The target is a PaaI family thioesterase from Candidatus Thiosymbion oneisti.

Target sequence: MSGEHSALSPIARCLRPPPPDAGVVVGGIYRYGDGVRADFLAPHEYQGHPGIVHGGVSAMLLDEVMGYAVVANQATHAITQRLRITYISPVPTGENHYLQAQLESFEGDFGVVLGNIFNQEGELLVTATGLFRLENDIAANFALRDSQTGIQPTPESRD

Starting minibinder: SGLSEEEKEILRRLVRRRLERTNVTPESVLANPKKAEAIVNLAQDLAPPGMGVTRDDVMETLRELAQ

In silico complex, binder last:
């Protein structure tokens, strides 16, 4: 059994549609504080300007992990209605980064979500807010636990 | 600005929370136009509906927090 599809987390799937083996997310999406975190490394094929992750790829990563912040909090599927992104500094390809997302509040059937991309030094590179519609009927038919969604338990502290 | 004292306190707490979540300091935001744009956008997006938070409101709050 190939271990390559151990990266069947939604992020890995979104960032590795053909070609195969170009994994971006390392270790899946896991609980972190009151939200979720994903560690990622974007290979050079995801560049826009040379050496810099394409802004659309950063947007896709944010959208995916921010959606999982809703799943982690509410155990329900979330559909993106709006995503507002501010690109502060370039995200270099070929370097490790991490993305954190948290559900901040609700507005009716919508969750208001924050997402941030940091470099390994903890510097903010990209930030976003999003409005995600909760799909309760879908969630009821697709009841999920963290292990079934690819969301990992928080790793042991000391890191 | 037009914000009541209660609304100013809400904004102050909101901005402080944004700084914590984004790992930036008020001073660094005031010195970096892109960070300032980000914090203004976040504050406007996360403020209670109808509060009418302007860029100037956020920038004033940042200056206060930097003191």
């Amino acid at each position: 059994m190939s271990g390559e599809h151990s990266a069947l987390s939604p992020i890995a799937r979104c960032l590795r549609p053909p070609p195969p083996d170009a994994g971006v997310v390392v270790g899946g999406i896991y609980r972190y504080g009151d939200g979720v975190r994903a560690d990622f490394l974007a290979p050079h094929e995801y560049q826009g300007h040379p050496g810099i992750v394409h802004g659309g790829v950063s947007a896709m990563l944010l959208d995916e992990v921010m959606g999982y912040a809703v799943v982690a909090n509410q155990a329900t599927h979330a559909i993106t209605q709006r995503l507002r992104i501010t690109y502060i500094s370039p995200v270099p390809t070929g370097e490790n980064h991490y993305l954190q997302a948290q559900l901040e509040s609700f507005e009716g059937d919508f969750g208001v979500v924050l997402g941030n991309i940091f470099n390994q030094e903890g510097e903010l590179l990209v930030t976003a807010t999003g409005l995600f519609r909760l799909e309760n009927d879908i969630a009821a038919n697709f009841a999920l636990r963290d292990s079934q969604t690819g969301i990992q338990p928080t790793p042991e502290s000391r890191d | 600005s037009g914000l009541s004292e209660e609304e100013k306190e809400i904004l102050r707490r909101l901005v402080r929370r944004r700084l914590e979540r984004t790992n930036v300091t008020p001073e660094s935001v005031l010195a970096n136009p892109k960070k300032a744009e980000a914090i203004v956008n976040l504050a406007q997006d996360l403020a209670p509906p109808g509060m009418g938070v302007t860029r100037d409101d956020v920038m004033e709050t940042l200056r206060e927090l930097a003191q």

All structures and changes in binding described here are computed predictions, not measurements.

## Variant 1: T22S

T22S left predicted binding unchanged. In the binder's first helix, T22 had packed against the target's L124, whereas serine, a methyl group smaller, only grazed target residues N116, F118 and L124. That bit of packing seemed dispensable, but removing it brought no advantage, and the starting design remained the incumbent.

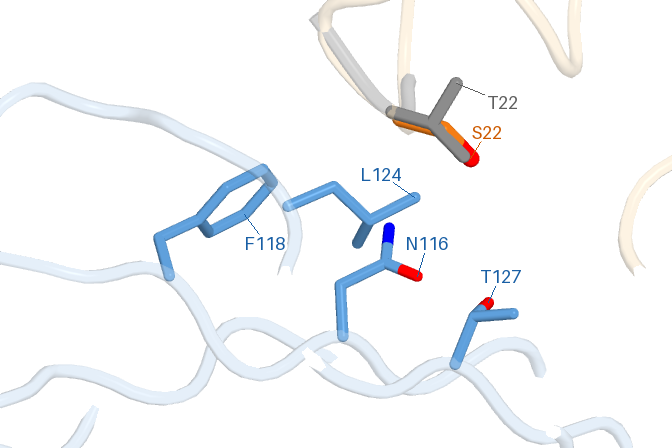
T22S beside target residues N116, F118, L124 and T127, with the old side chain gray, the new one orange and the target's residues blue. Throughout, dashed lines are the polar contacts of just the one model drawn; a bond that most other predictions lack is treated as absent in the text.

## Variant 2: L42I

With L42I, in the third helix, the binder was about as likely to bind as before, by the model. Leucine had rested on L114 in the target's sheet. Isoleucine kept that contact and also reached the target's T129, but rearranging the same hydrocarbon bulk apparently mattered little. The mutation was not kept.

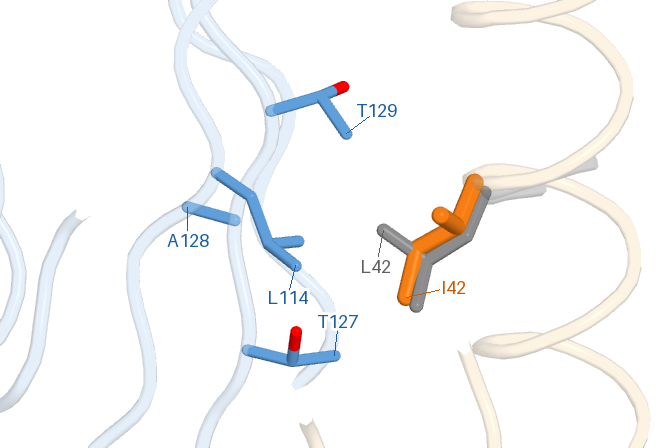
L42I with target residues L114, T127, A128 and T129.

## Variant 3: D45Y

D45Y was predicted to impair binding. From the third helix, D45 had formed a salt bridge with the target's R84 and a hydrogen bond with its T129, packing against both. Tyrosine lay instead on target residues V112, T129 and L131, and the binder's A38 slipped off the target's I88. The new nonpolar contacts were probably poor compensation for a carboxylate paired with arginine, so D45 stayed.

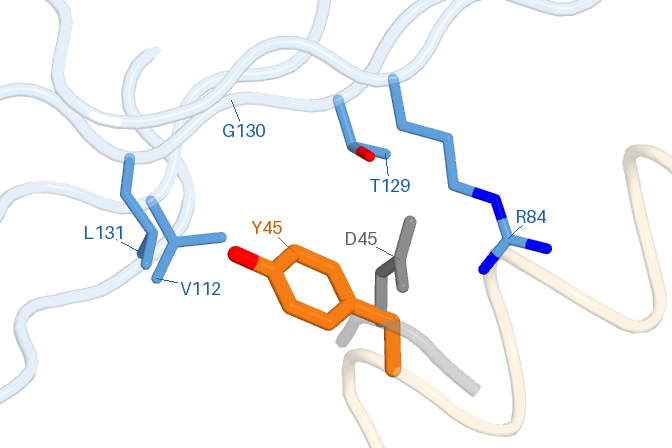
D45Y among target residues R84, V112, T129 and L131.

## Variant 4: R17Y

Predicted binding fell with R17Y. This first-helix arginine had been paired with D34 in a target loop. Tyrosine gave up that salt bridge to pack against and hydrogen-bond with the target's E104, which in turn lost its salt bridge to the binder's R21 and its contact with the binder's L46. A neutral ring seemed a poor match for this acidic patch, and arginine was retained.

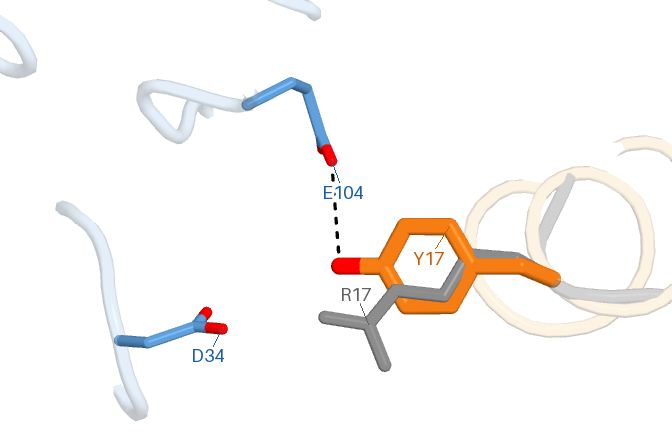
R17Y with the target's D34 and E104.

## Variant 5: N23Y/N41Q/L46R

The combination N23Y/N41Q/L46R was far less likely to bind, by the model. In the binder loop after the first helix, Y23 still touched the target's F118 but lacked the asparagine's hydrogen bond to the backbone of target G122. In the third helix, the longer Q41 lost the hydrogen bonds N41 had made to target R84 and T86.

R46 kept the leucine's contact with target V112 and traded packing on target E104 for a hydrogen bond to target S105 and a salt bridge to target E107. The binder's D45 also lost its hydrogen bond to target T129. The blame could not be divided among the mutations, and none was kept.

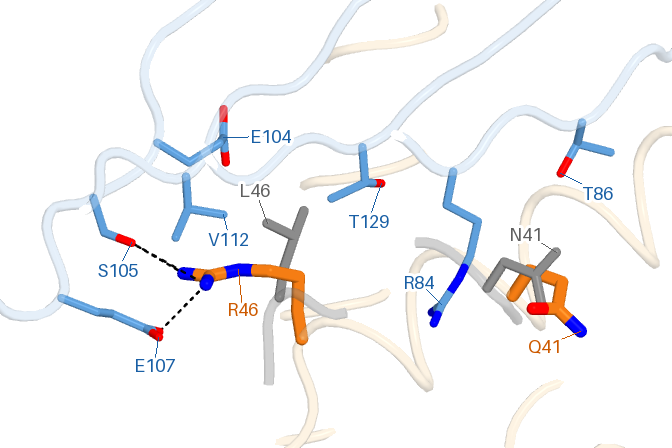
L46R and N41Q with target residues R84, T86, E104, S105, E107, V112 and T129.

## Variant 6: E37Q

E37Q made no appreciable difference to predicted binding. Although it sat in the third helix, neither the glutamate nor the glutamine held a steady contact with the target, which probably explains why the charge could be removed so cheaply. The incumbent stood.

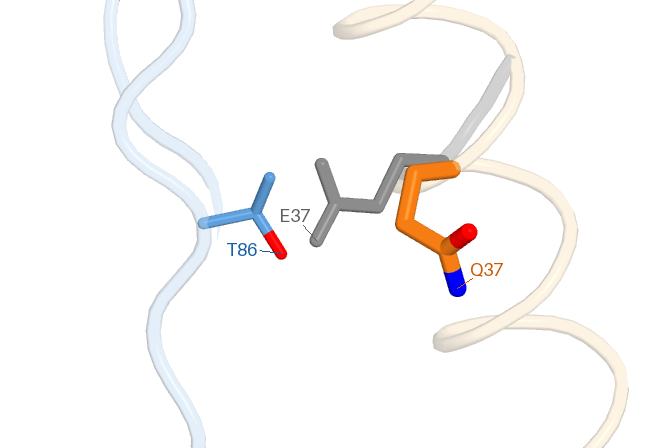
E37Q shown with the target's T86.

## Variant 7: A38S

A38S reduced predicted binding. The alanine, in the third helix, had nestled against target residues T86 and I88, while serine only brushed the target's T86 and T127. A hydroxyl may have been unwelcome so close to the target surface without a hydrogen bond to pay for shedding its water. Serine was not adopted.

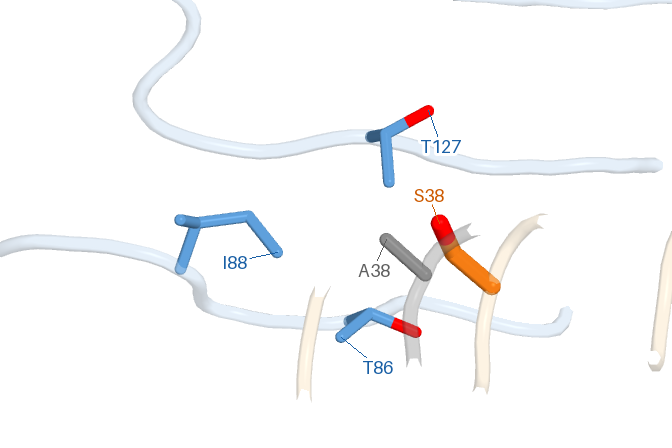
A38S near target residues T86, I88 and T127.

## Variant 8: L42N

L42N was predicted to improve binding. The leucine's packing on target L114 gave way to a hydrogen bond with target T127 and packing on target T129. Further along the binder, L46 gained contact with target T129 and P49 with target E107. Threonines make this part of the sheet partly polar, and a short amide could plausibly engage it in a way that leucine and isoleucine could not. This variant became the incumbent.

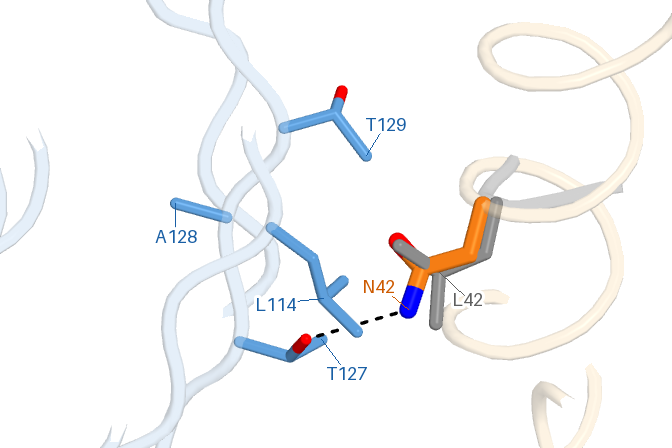
L42N facing target residues L114, T127, A128 and T129.

## Variant 9: R17K/R18F/D45K

R17K/R18F/D45K made the binder less likely to bind, by the model. In the incumbent, R17 bridged to the target's D34 and E104, but lysine reached only E104. Next to it in the first helix, F18 exchanged the arginine's salt bridge with target E104 for packing on target L114.

K45 found the target's E107, but abandoned the aspartate's salt bridge with target R84 and brought a positive charge close to target R82. Hydrogen bonds from binder R21 to target N116 and from binder N41 to target T86 also disappeared. The charge reversal was a plausible culprit, though it was not isolated, and the whole set was dropped.

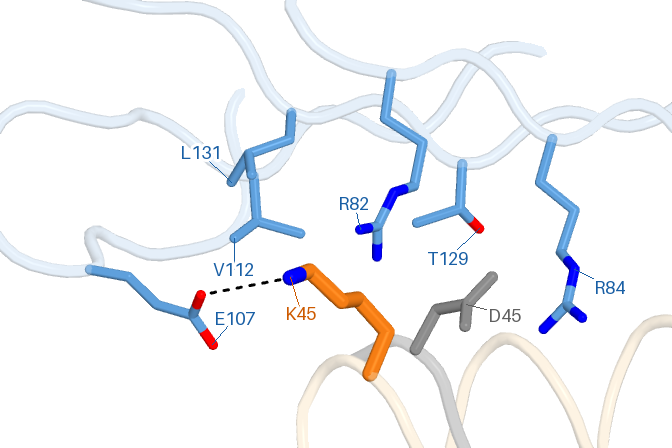
D45K with target residues R82, R84, E107, V112, T129 and L131.

## Variant 10: R18I/T22R/P49N

Predicted binding dropped sharply with R18I/T22R/P49N. I18 lost the salt bridge to target E104 and found no stable replacement. N49, in the loop after the third helix, made a backbone hydrogen bond with target E107, where proline had packed.

R22 spread well beyond the threonine's contact with target L124, reaching target L114 and hydrogen-bonding to target N116 and T127. Meanwhile the binder's R21 and N42 lost their own hydrogen bonds to N116 and T127, respectively. The long arginine may have displaced its neighbours, but its effect could not be separated from the others. The incumbent was unchanged.

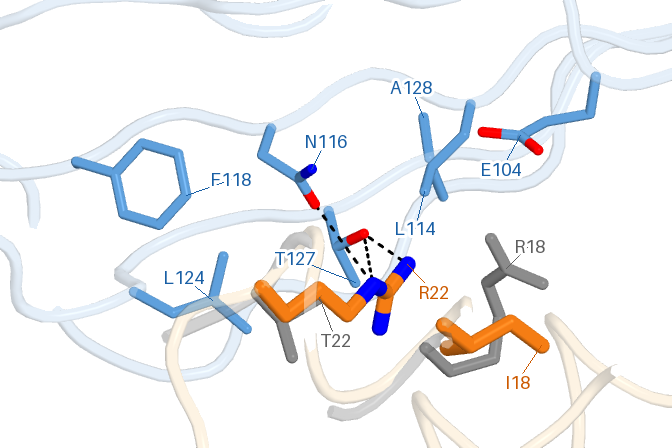
T22R and R18I with target residues E104, L114, N116, L124 and T127.

## Variant 11: D45N

D45N was predicted to impair binding severely. Asparagine is nearly the shape of aspartate but has no charge, and it lost both the salt bridge to target R84 and the hydrogen bond to target T129, scarcely touching either residue. Binder N41 also lost its hydrogen bond to target T86, and binder N42 switched its bond from target T127 to T129. Together with the tyrosine and lysine variants, this suggested that the negative charge held the third helix in position. D45 was kept.

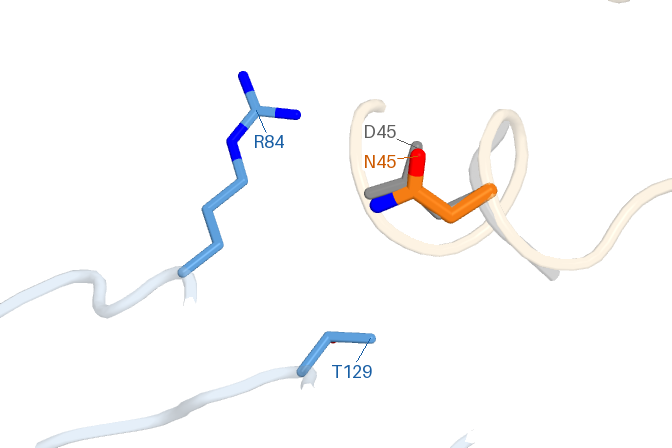
D45N with the target's R84 and T129, the old binder superimposed on the new pose.

## Variant 12: N23Y

On its own, N23Y greatly reduced predicted binding. Tyrosine again preserved the contact with target F118 but not the hydrogen bond to the backbone of target G122, and the binder's V24 came away from target L124. The small amide probably pinned the binder loop to the target loop, which the bulky ring failed to do. This mutation might have been enough to account for variant 5, and it was discarded.

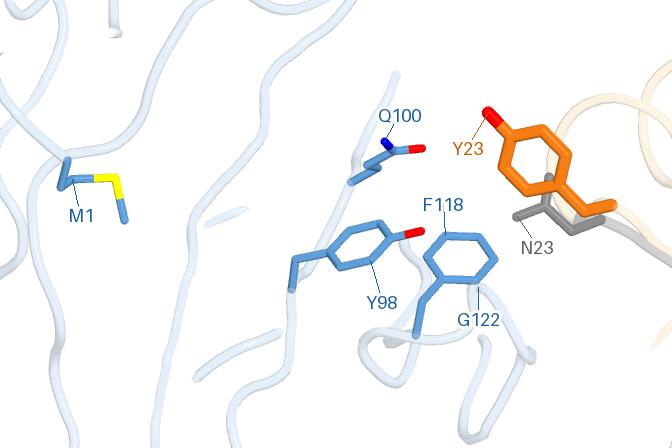
N23Y with target residues Y98, Q100, F118 and G122.

## Variant 13: R18I/T22S/A38G

R18I/T22S/A38G was more likely to bind, by the model. I18 again gave up the salt bridge to target E104 without a lasting contact in return. S22 traded packing on target L124 for a hydrogen bond to target N116, and G38 lost the alanine's packing on target T86 and I88. Elsewhere, binder residues R21, K35 and N42 gained packing on target E104, I88 and L114, respectively.

Smaller side chains may have let the helices settle more comfortably, but no one mutation could be credited, and T22S alone had been neutral in the starting design. Since glycine shed the same packing as serine had at position 38, that loss alone seemed unlikely to explain variant 7. All three mutations joined L42N in the new incumbent.

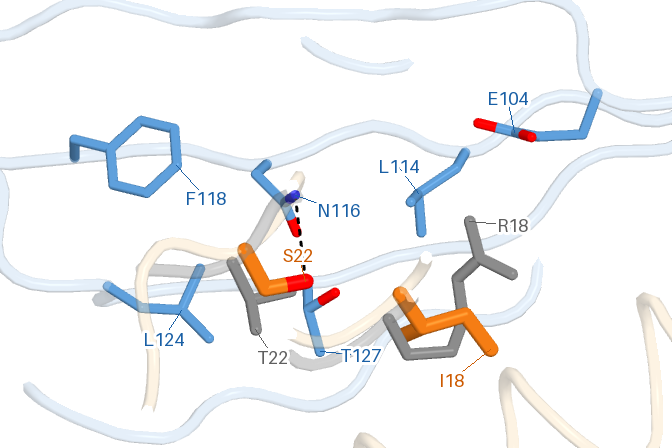
T22S and R18I with target residues E104, L114, N116 and L124.

## Variant 14: V24A/K34T/K35F

Predicted binding was essentially unchanged by V24A/K34T/K35F. In the binder loop, alanine lost the valine's contact with target L124. In the third helix, T34 and F35 packed on target I88 as the lysines had, and the phenyl ring also reached L124. The binder's S22 lost its hydrogen bond to target N116. Gains and losses may have cancelled, or these contacts may simply have been forgiving. The mutations were not carried forward.

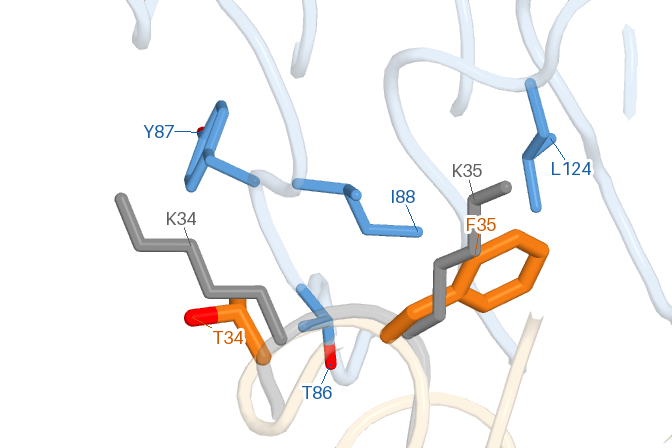
K34T and K35F beside target residues T86, Y87, I88 and L124.

## Variant 15: N42K

N42K lowered predicted binding. Lysine kept the asparagine's contacts with target L114, T127 and T129, and added packing on target A128 and hydrogen bonds to target N116 and the backbone of target G115. However, binder R21 left target L114, binder L46 left target T129, and binder S22 lost its bond to target N116. Burying a long, charged side chain with no acidic partner probably cost more than the new bonds returned, and N42 stayed.

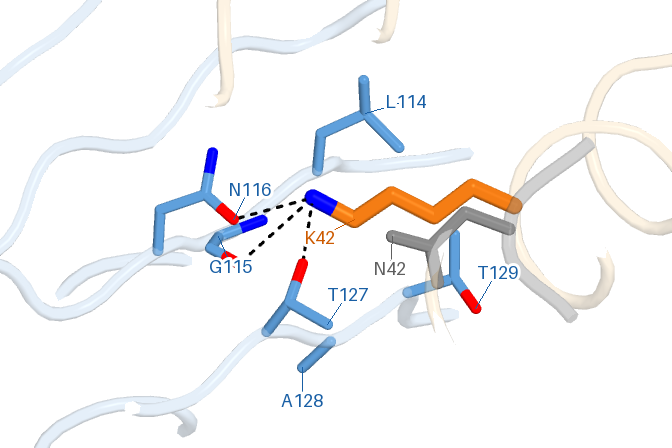
N42K among target residues L114, G115, N116, T127, A128 and T129.

## Variant 16: S22N

S22N was predicted neither to improve nor to impair binding. Asparagine kept the serine's hydrogen bond to target N116 and restored packing on target L124, but the binder's R21 lost its backbone hydrogen bond with N116 and its packing on target E104. The exchange appeared roughly even, and serine remained.

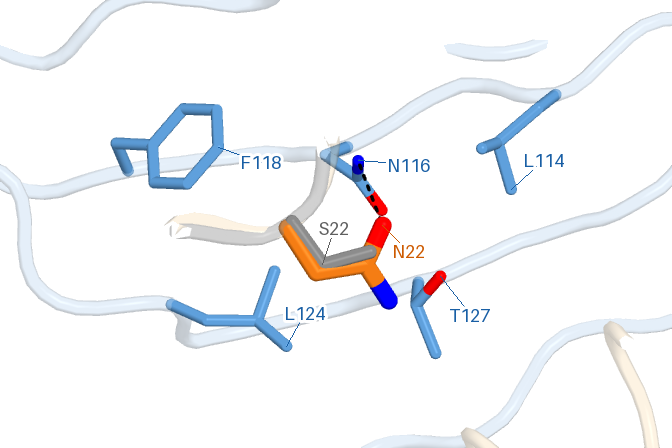
S22N with target residues L114, N116, F118, L124 and T127.

## The final design and what the target favors

The best design was variant 13, carrying R18I/T22S/A38G/L42N. It was far more likely to bind than the starting design, by the model, and its interface was predicted with confidence.

Final sequence: SGLSEEEKEILRRLVRRILERSNVTPESVLANPKKAEGIVNNAQDLAPPGMGVTRDDVMETLRELAQ

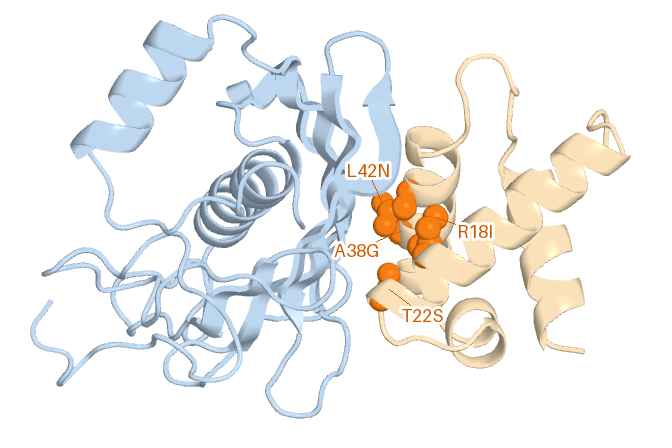
The final complex, with the target pale blue, the binder pale orange and the side chains that differ from the start as orange spheres.

The predictions favored a binder that matched the charges on either side of the target's sheet. On the basic side, that meant aspartate at binder position 45, facing target R82 and R84. On the acidic side, it meant arginines at binder positions 17 and 21, facing target D34 and E104, although R21 was never mutated and its importance rested on contacts alone.

Elsewhere they favored short amides: at binder position 23 for the backbone of target G122, at 42 for target T127, and probably at 41 for target R84 and T86. Binder L46 supplied nonpolar packing on target V112 and L114, while position 22 accepted threonine, serine or asparagine.

The changes to avoid, on these predictions, were loss of the negative charge at binder position 45, tyrosine at 17 or 23, serine at 38 and lysine at 42. Extra contacts from a long side chain were no advantage when its neighbours lost theirs.